# Nanobody swaps against a LysR-family transcriptional regulator from Clostridia

The target is a LysR-family transcriptional regulator from Clostridia, possibly just one domain of it, and the binder is a nanobody numbered sequentially along the chain shown.

Target sequence: MEIRVLRYFLVTAREQNITKAAELLHITQPTLSRQLAALEEELGTSLFIRGNKKITLTEKGILLKRRAMEILELEEKTLEELLDKEHLVEGSAGRGDFQRVV

Starting nanobody: QVQLVESGGGLVQPGRSLRLSCAASGYNLNAHIMAWYRQAPGKQRELVASITKGGSTNYADSVKGRFTISRDNGKNTVYLQMNSLKPEDTAVYYCNVRIYDYWGQGTQVTVSS

The predicted pose of the binder on its target:
Amino acid sequence: MEIRVLRYFLVTAREQNITKAAELLHITQPTLSRQLAALEEELGTSLFIRGNKKITLTEKGILLKRRAMEILELEEKTLEELLDKEHLVEGSAGRGDFQRVV
Amino acid sequence: QVQLVESGGGLVQPGRSLRLSCAASGYNLNAHIMAWYRQAPGKQRELVASITKGGSTNYADSVKGRFTISRDNGKNTVYLQMNSLKPEDTAVYYCNVRIYDYWGQGTQVTVSS
């Protein structure tokens, strides 16, 4: 299960429209559909209730939406901390002048 | 409902400046890492600049010192100030919301004499 595919799932769940989600993600709708079907196969469960034109989540889809948001937020926080190197360039404890290093 | 719109591109001579804007509707840009990417013909899309929620910036080596990314949280807009433009900067420029990998439609920048 890759973060890229969790992102595809989360965007689709948020937009409730696979065509709009594909447009925002700059991928084709057939590609997005295949990736989501592969995710459902990997997990052994349906994540979407496919009815008329509006996509909604199964109970497992609602769970995955919450956890996928947490995973993506942690990824963003990690990236932000790594990009903010200037606040973490000082060394750890030592002769009183040390400050924390990354 | 979510829409990202880049603007400010155009045809300019080398050495001139452009300011690109990325405006969002239906989505709050202030809470996330934002980036500008560019894609020249026949090349892969490449990172140009990024800005964190706290305002820390990062730049590709090829644009460092010439380009400045910034944001105006009150206007829900991210900017790319491009100074000292070179023919090598010719590309379609895209705004990106990192956490969800949202992309705008792009704005063309052409630098030629």
């Amino acid at each position: 299960m890759e973060i890229r595919v969790l992102r595809y799932f989360l965007v689709t769940a948020r937009e409730q429209n696979i065509t709009k989600a594909a447009e925002l993600l700059h991928i084709t709708q057939p590609t997005l559909s295949r990736q989501l079907a592969a995710l459902e196969e990997e997990l052994g469960t349906s994540l979407f209730i496919r009815g008329n034109k509006k996509i909604t989540l199964t109970e497992k889809g609602i769970l995955l939406k919450r956890r996928a948001m947490e995973i993506l937020e942690l990824e963003e926080k990690t990236l932000e901390e790594l990009l903010d190197k200037e606040h973490l360039v000082e060394g750890s404890a030592g002769r009183g002048d040390f400050q924390r290093v990354v | 409902q979510v829409q990202l719109v880049e603007s400010g591109g155009g045809l300019v001579q080398p050495g001139r400046s452009l300011r690109l804007s990325c405006a969002a509707s239906g989505y709050n840009l202030n809470a996330h890492i934002m980036a500008w990417y560019r894609q020249a013909p026949g090349k892969q899309r490449e990172l140009v600049a990024s800005i964190t929620k706290g305002g820390s910036t990062n730049y590709a080596d090829s644009v460092k010192g010439r380009f400045t990314i910034s944001r105006d949280n009150g206007k829900n807009t991210v900017y790319l100030q491009m100074n000292s433009l070179k023919p090598e900067d010719t590309a379609v420029y895209y705004c990106n919301v990192r956490i969800y990998d949202y992309w705008g439609q792009g704005t063309q920048v052409t630098v030629s004499s």

Every structure and every binding outcome below was computed by a model, so none of it should be taken as an experimental result.

## Y100->Q

The first candidate changed one CDR3 residue of the starting nanobody. Y100 of the binder sat against L10 and L72 of the target, two greasy side chains, and the swap put a glutamine there.

In the Y100->Q variant, recognition of the target was predicted to be far poorer than in the starting design, which therefore stayed the current lead. The model could not settle on a reliable placement for Q100, so there are no new contacts to compare. A plausible reason is polarity: glutamine has no aromatic ring and would rather be near water than pressed against leucines.

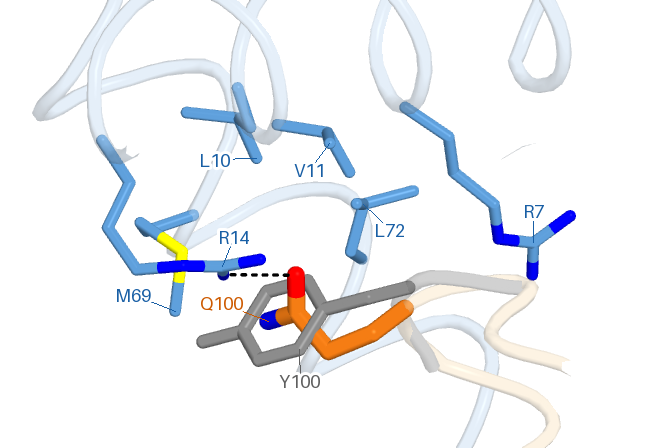
Close-up of Y100->Q, with the old side chain in gray, the new one in orange and target residues R7, L10, V11, R14, M69 and L72 in blue. In every panel, a dashed line is a polar contact in that particular model; the description keeps to bonds found in a majority of the models.

## Y100->L

The same position was changed again, this time to leucine. The starting point was the same: Y100 resting on the target's L10 and L72.

With Y100->L introduced, the predicted affinity of the binder for the target rose, and this candidate became the current lead. L100 kept its contact with L10, gave up L72, and reached V11 and R14 instead. Elsewhere in the binder, L47 came up against G96 of the target, and Y102 gained a hydrogen bond to E15. The likely reason is that leucine is purely hydrophobic and suits a patch lined by L10 and V11, although the changes around it may have contributed too.

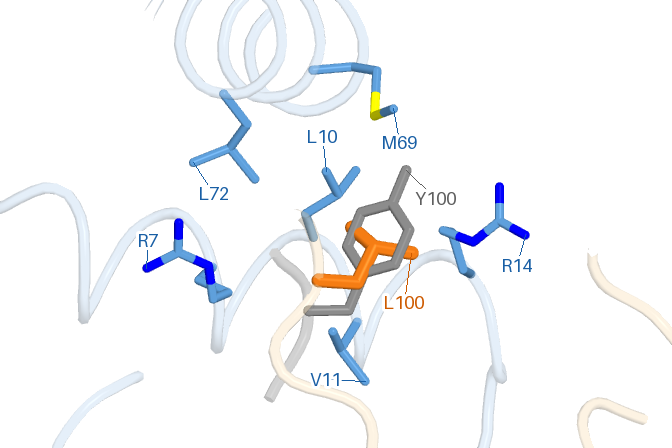
Close-up of Y100->L with target residues R7, L10, V11, R14, M69 and L72.

## R98->Y

Next came another CDR3 residue, R98. In the current lead it lay against L79 and Q99 of the target, and the swap traded its positive charge for an aromatic ring with a hydroxyl.

Predicted annotation for R98->Y in this background: strongly affinity-reducing. The lead did not change. No trustworthy position emerged for Y98, so the model offers no contacts that would explain the drop. Losing arginine's charge is one possible factor, but that is as far as the evidence goes.

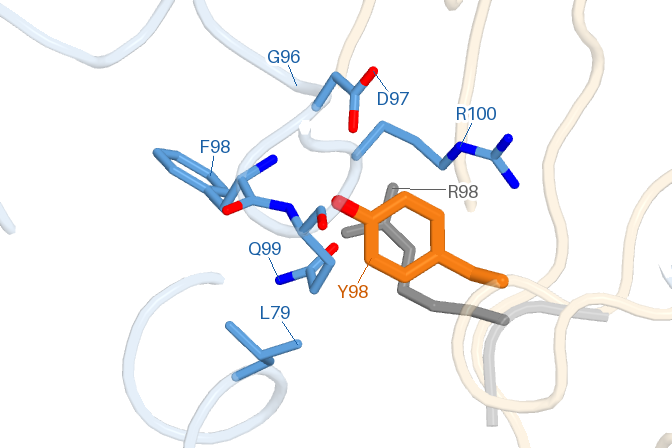
Close-up of R98->Y, laid onto the earlier design's pose, with target residues L79, G96, D97, F98, Q99 and R100.

## A31->K + D101->N

This candidate carried two swaps. A31, in CDR1, made only slight contact with the target's E76 and E80. D101, in CDR3, sat against the target's R7.

In the A31->K + D101->N variant, recognition of the target was predicted to be improved over the running best, so both swaps were carried forward. The contacts changed little. K31 still only grazed E76 and E80, N101 made light contact with R7, L24 and L25, and the binder's L47 let go of G96. None of that obviously accounts for a gain. A positive lysine near two glutamates is reasonable chemistry, but no salt bridge was modelled, and the pair was never split, so neither swap can claim the credit.

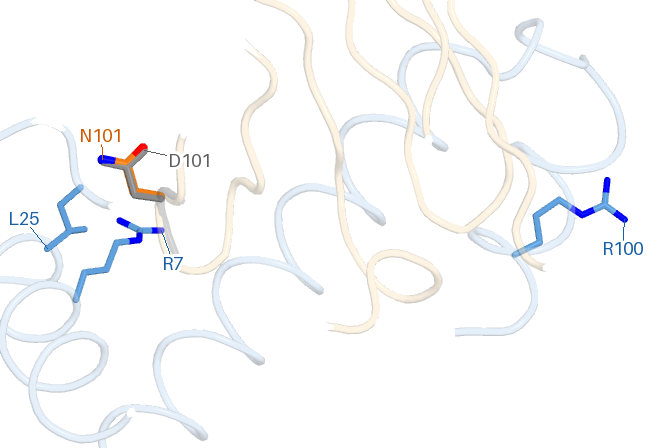
Close-up of D101->N with target residues R7, L25 and R100.

## Y27->V + I33->R

Two CDR1 residues changed together here. Y27 rested on the target's R14. I33 had a backbone hydrogen bond to E76 and placed its side chain against E76 and E80.

With Y27->V + I33->R introduced, the affinity of the binder for the target was predicted to fall sharply, and the current lead stayed in place. Neither V27 nor R33 was placed with any confidence. Valine is smaller than tyrosine and has no ring to lay on an arginine, while arginine is much bulkier than isoleucine. Either could have done the damage, and this candidate cannot say which.

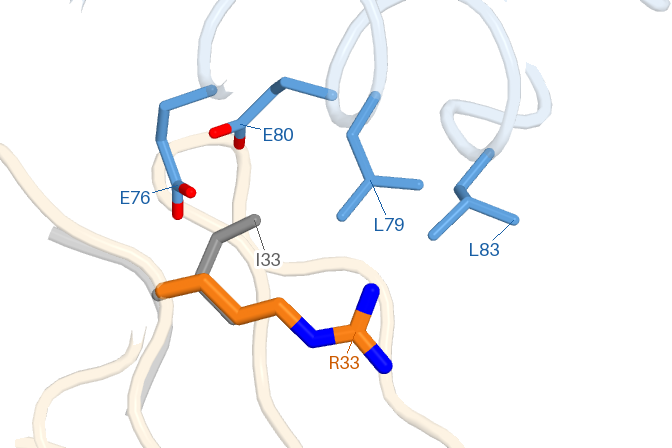
Close-up of I33->R with target residues E76, L79, E80 and L83.

## T52->K

T52, in CDR2, touched E80 and L83 of the target. The swap to lysine brought a longer, positively charged side chain to a spot with acidic neighbors.

Predicted annotation for T52->K: strongly affinity-reducing, so the lead stood. That is surprising on paper, because K52 kept both of threonine's contacts and added a salt bridge with D84. The one listed loss was remote: V2 of the binder no longer touched L24. The contacts don't really explain the size of the drop. It is a useful caution that a new salt bridge in a model need not bring a better prediction.

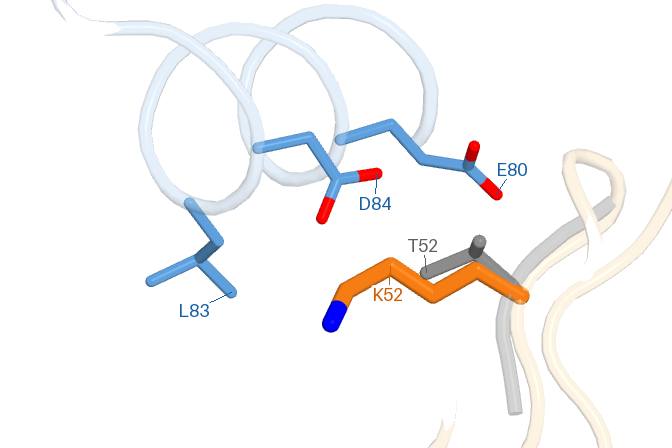
Close-up of T52->K with target residues E80, L83 and D84.

## N101->M

Attention returned to CDR3 position 101, where the current lead's asparagine made light contact with R7, L24 and L25 of the target. Methionine is longer and hydrophobic.

In the N101->M variant, recognition of the target was predicted to be poorer than in the running best, and N101 was kept. M101 actually made firmer contact with R7 than asparagine had. Next door, the binder's L100 picked up V11 but lost R14. A likely reason is that a greasy side chain is a weak partner for a charged arginine, so the extra contact was of little value.

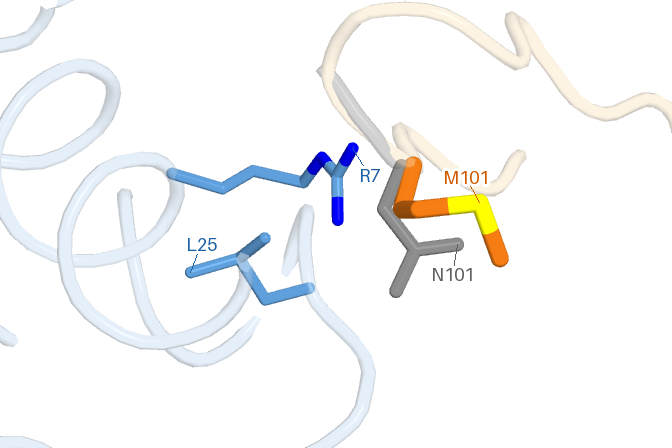
Close-up of N101->M with target residues R7 and L25.

## N101->F

The same asparagine was then swapped for phenylalanine, which is larger still and aromatic. The contacts at stake were the same light ones, to R7, L24 and L25.

With N101->F introduced, the affinity of the binder for the target was predicted to drop by a large margin, leaving the current lead as it was. F101 settled against R7, and I99 gained contact with M69. In exchange, the binder's R98 lost L79 and its L100 lost R14. The probable problem is bulk: a big ring at 101 seems to come at the expense of neighboring CDR3 contacts.

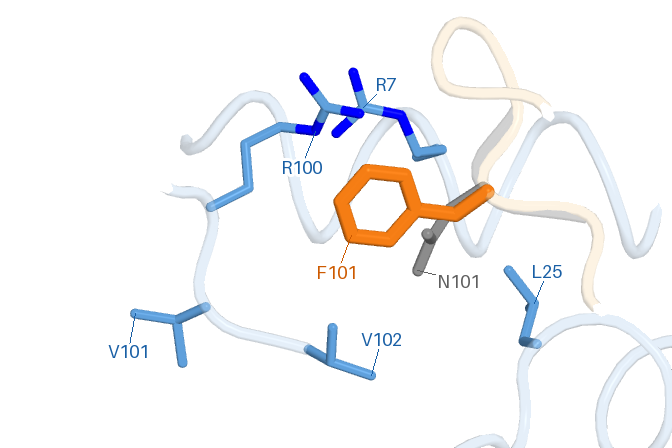
Close-up of N101->F with target residues R7, L25, R100, V101 and V102.

## Y27->H + T52->S

This candidate paired a CDR1 swap with a CDR2 swap. Y27 lay on the target's R14, and T52 touched E80 and L83.

Predicted annotation for Y27->H + T52->S: affinity-reducing, so neither swap was adopted. H27 formed a hydrogen bond to R14 in place of tyrosine's packing. S52 kept only a faint touch on E80 and lost L83, while I99 of the binder lost E76. Serine lacks threonine's methyl group, which probably explains the missing contact with L83. How much of the overall drop belongs to each swap can't be separated.

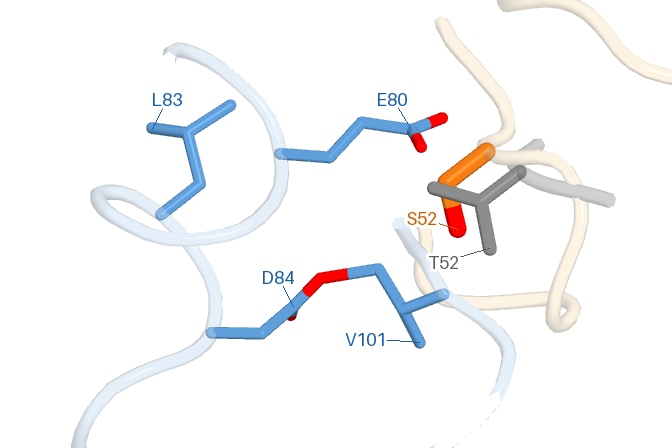
Close-up of T52->S with target residues E80, L83, D84 and V101.

## Y27->L

Here Y27 was changed alone, to leucine. Again, the contact in question was tyrosine against the target's R14.

In the Y27->L variant, recognition of the target was predicted to be poorer than in the running best, and the tyrosine stayed. L27 had only a slight contact with R14. The binder gained backbone hydrogen bonds from G26 to R14 and from G54 to E80, and L100 reached V11, but I33 lost its contact with E80. The likely reason is that leucine has no aromatic ring to set against arginine's positive charge, and the new hydrogen bonds did not make up for it.

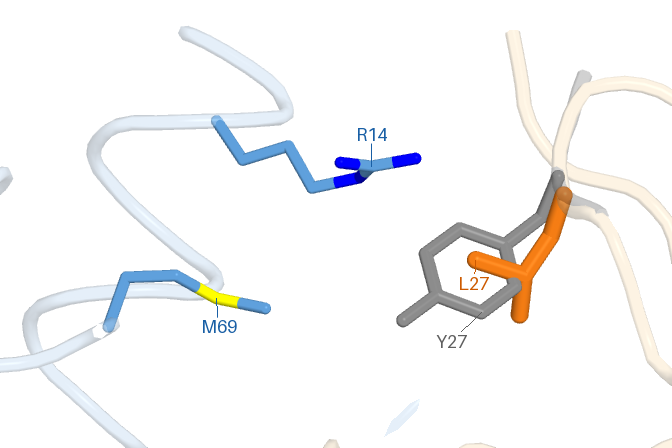
Close-up of Y27->L with target residues R14 and M69.

## R98->I + L100->Y

Two CDR3 positions moved at once. In the current lead, R98 formed a salt bridge with the target's E75 and touched L79, though it also sat near the like-charged R7. L100 rested on L10 and R14, and this swap restored the tyrosine of the starting design.

With R98->I + L100->Y introduced, the affinity of the binder for the target was predicted to fall steeply, and the lead was unchanged. I98 turned to V101 and V102 of the target, while Y100 held L10 and R14 and regained L72. The binder's G54 gained a backbone hydrogen bond to E80, but Y102 lost its bond to E15. Isoleucine cannot form a salt bridge or a side-chain hydrogen bond with E75, which is a probable part of the cost, though the two swaps were not tested apart here.

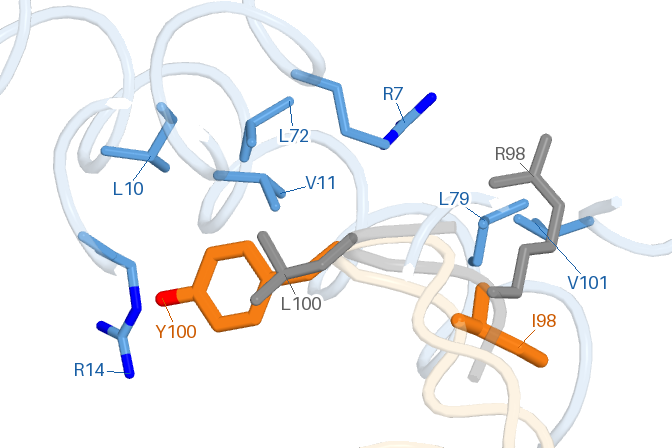
Close-up of L100->Y and R98->I with target residues R7, L10, V11, R14, L72, L79 and V101.

## T52->Y + I99->L

This pair joined CDR2 to CDR3. T52 touched E80 and L83. I99 had a backbone hydrogen bond to R7 and a side chain nestled against L72, E73 and E76 of the target.

Predicted annotation for T52->Y + I99->L: strongly affinity-reducing, so the lead kept both original residues. Y52 held threonine's contacts and added L79. L99 stayed near L72 and E73 but lost E76, along with the backbone bond to R7. Leucine is the same size as isoleucine but branches differently, so shape may matter at 99. Since tyrosine came in at the same time, that remains a guess.

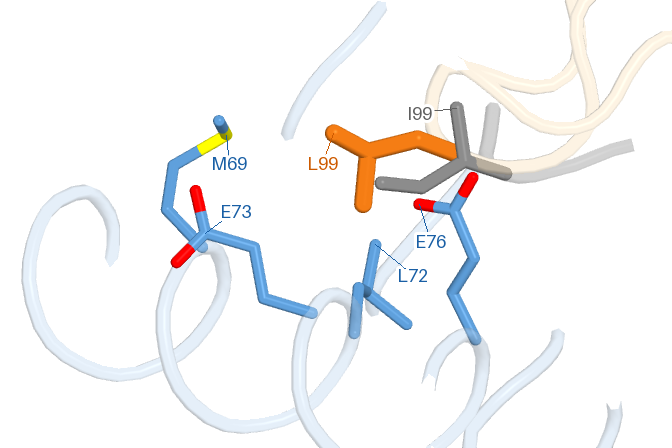
Close-up of I99->L with target residues M69, L72, E73 and E76.

## I99->A

I99 was then changed by itself, to alanine, which trims most of the side chain. The contacts at risk were those with L72, E73 and E76.

In the I99->A variant, recognition of the target was predicted to be far poorer than in the running best, and I99 was retained. The backbone hydrogen bond to R7 survived, but all the side-chain packing was gone. Other binder residues shifted too. I33 lost E80, L100 lost R14 and Y102 lost E15, while G54 gained a backbone bond to E80 and S56 gained contact with D84. The simplest reading is size: alanine is too small to fill the space that isoleucine occupied.

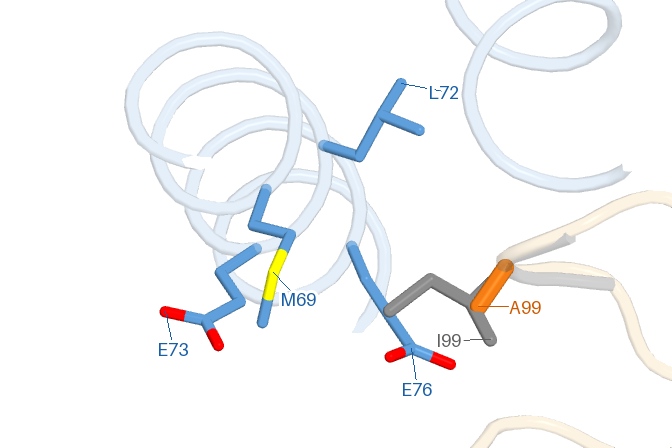
Close-up of I99->A with target residues M69, L72, E73 and E76.

## H32->K

H32, in CDR1, formed a hydrogen bond to the target's E76 and rested against it. Lysine offered a longer, positively charged alternative facing the same glutamate.

With H32->K introduced, the predicted affinity of the binder for the target held steady, about level with the current lead, which was kept. K32 made only light contact with E76, and I33 lost E80. On the other side of the ledger, the binder's R98 formed a salt bridge with E76, and G54 gained a backbone bond to E80. Those gains may have offset the losses.

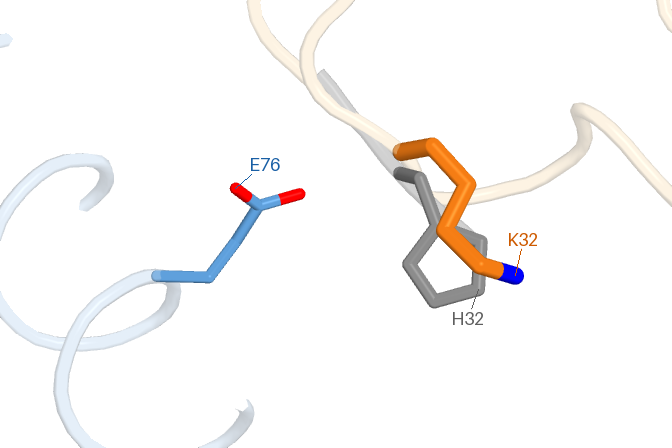
Close-up of H32->K with target residue E76.

## R98->Y, in the newer background

This swap had been tried before, but the lead now also carried K31 and N101. R98 formed a salt bridge with the target's E75, touched L79 and sat near the like-charged R7.

Predicted annotation for R98->Y in this background: affinity-enhancing. Y98 was carried forward into a new lead. This time the tyrosine was placed clearly. It had backbone hydrogen bonds to R7 and R100, a hydrogen bond to E75, and contacts with E75, E76, L79, F98 and R100 of the target. Nearby, S50 met F98, T52 formed a hydrogen bond to D84, and G54 made a backbone bond to E80. Tyrosine probably suits this mixed surface because it combines an aromatic ring with a polar hydroxyl, and it removes the like charge near R7. Why the earlier attempt fared so differently is not clear from the contacts.

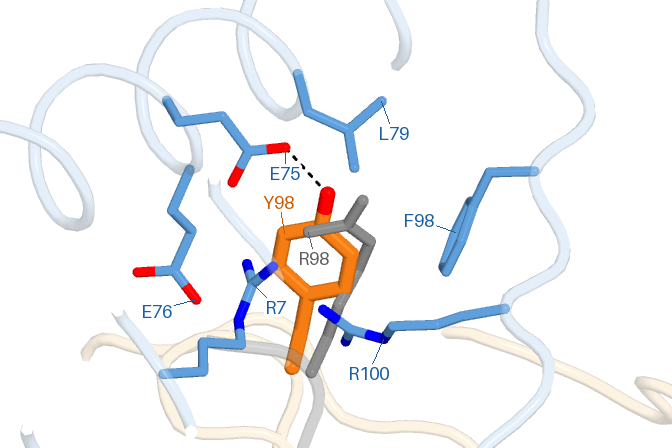
Close-up of R98->Y with target residues R7, E75, E76, L79, F98 and R100.

## Y27->N

With Y98 in place, Y27 was tested again. It still lay on the target's R14, and the swap was to asparagine, which is small and polar.

In the Y27->N variant, recognition of the target was predicted to be poorer than in the running best, so Y27 stayed. N27 had only a faint contact with R14. Asparagine is smaller and has no ring, which likely leaves the arginine without much of a partner.

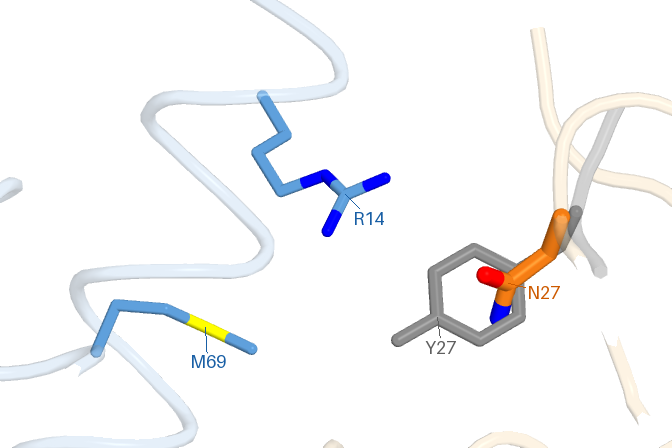
Close-up of Y27->N with target residues R14 and M69.

## L100->R

L100 sat against L10 and R14 of the target. The swap replaced this hydrophobic side chain with a long, positively charged one.

With L100->R introduced, the affinity of the binder for the target was predicted to plunge, and L100 was kept. The model gave no dependable placement for R100 of the binder. The likely reason is charge: an arginine here would face the greasy L10 and the like-charged R14.

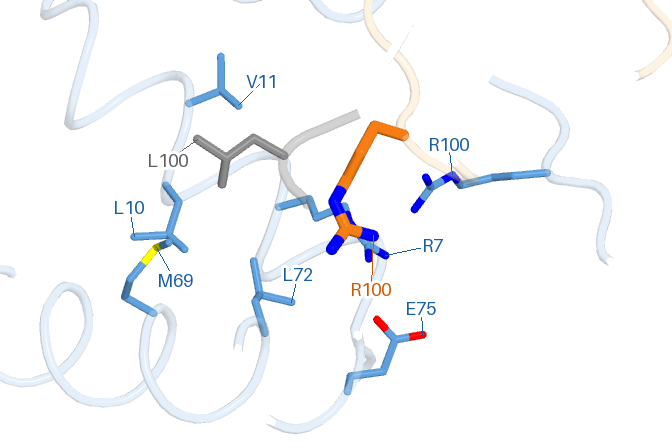
Close-up of L100->R, laid onto the earlier design's pose, with target residues R7, L10, V11, M69, L72, E75 and R100.

## Y27->K

Y27 was changed once more, now to lysine. As before, the contact in play was the tyrosine against the target's R14.

Predicted annotation for Y27->K: strongly affinity-reducing, and the lead held. K27 kept no lasting contact with the target. The binder's S50 and Y98 both lost F98, and T52 lost its hydrogen bond to D84. Like charges repel, so a lysine next to R14 is a probable cause.

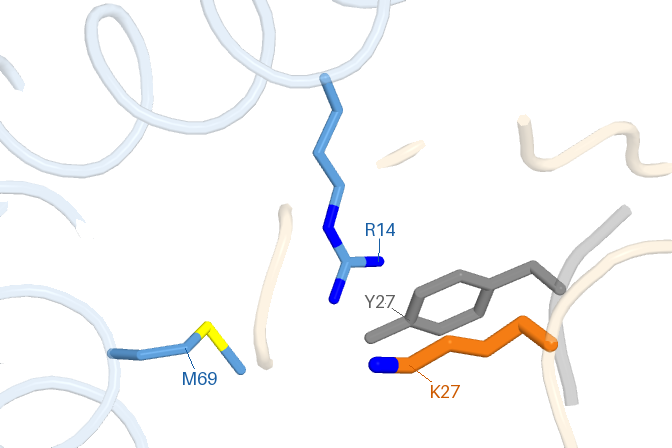
Close-up of Y27->K with target residues R14 and M69.

## Where the lead ended up

The best candidate overall was the one that gained Y98 in the newer background. It differs from the starting nanobody by A31->K, R98->Y, Y100->L and D101->N, and its predicted binding is far better than the start's.

Final nanobody: QVQLVESGGGLVQPGRSLRLSCAASGYNLNKHIMAWYRQAPGKQRELVASITKGGSTNYADSVKGRFTISRDNGKNTVYLQMNSLKPEDTAVYYCNVYILNYWGQGTQVTVSS

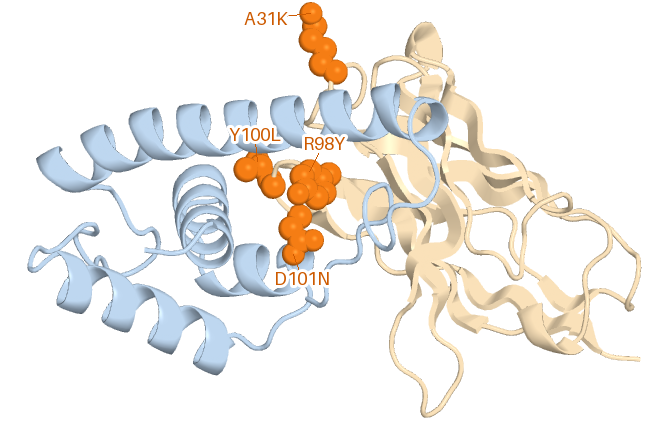
The whole final complex, with the target in pale blue, the binder in pale orange and the side chains that differ from the start shown as orange spheres.

## What this target wants from a binder

The predictions favor a CDR3 that does most of the work, with each position asking for something different. Position 100 favors a medium-sized hydrophobic residue facing L10. Leucine did better than tyrosine in the direct comparison, while glutamine and arginine did much worse, so polar or charged groups are best avoided there. Position 99 favors isoleucine against L72, E73 and E76. Alanine was clearly too little, and leucine is doubtful because it was only tested alongside T52->Y.

Position 98 favors a side chain that can pair with E75. Tyrosine was best in the final background, but it failed to settle in an earlier one, so its benefit depends on context. Isoleucine looked poor, though only in a pair. Position 101 favors a small polar asparagine over methionine or phenylalanine. Whether asparagine beats the original aspartate is unproven, because it arrived together with K31.

In CDR1, position 27 favors tyrosine against R14. Leucine and asparagine alone were worse, lysine was much worse, and the pairs containing valine or histidine also lost ground. Position 32 tolerates histidine or lysine opposite E76. I33 is worth keeping for its contacts with E76, L79, E80 and F98, although its only replacement, arginine, was tested in a pair.

In CDR2, position 52 favors a modest threonine. Lysine was much worse despite its salt bridge with D84, and serine and tyrosine appeared only in losing pairs. K53 and G54 contribute backbone hydrogen bonds to E80, while S56 bonds to D84. Framework residues V2, R45, Y94, W103 and G104 complete the modelled contact around K20, L24, L25 and H26, but none of them was varied, so their importance is untested.

The broader lesson is to match the character of each spot rather than count contacts. The predictions favor grease against L10 and L72, an aromatic ring on R14, and polar groups that can meet the acidic residues E75, E76, E80 and D84. They disfavor positive charge next to R14 and bulky or greasy side chains at position 101, even when such swaps add a contact.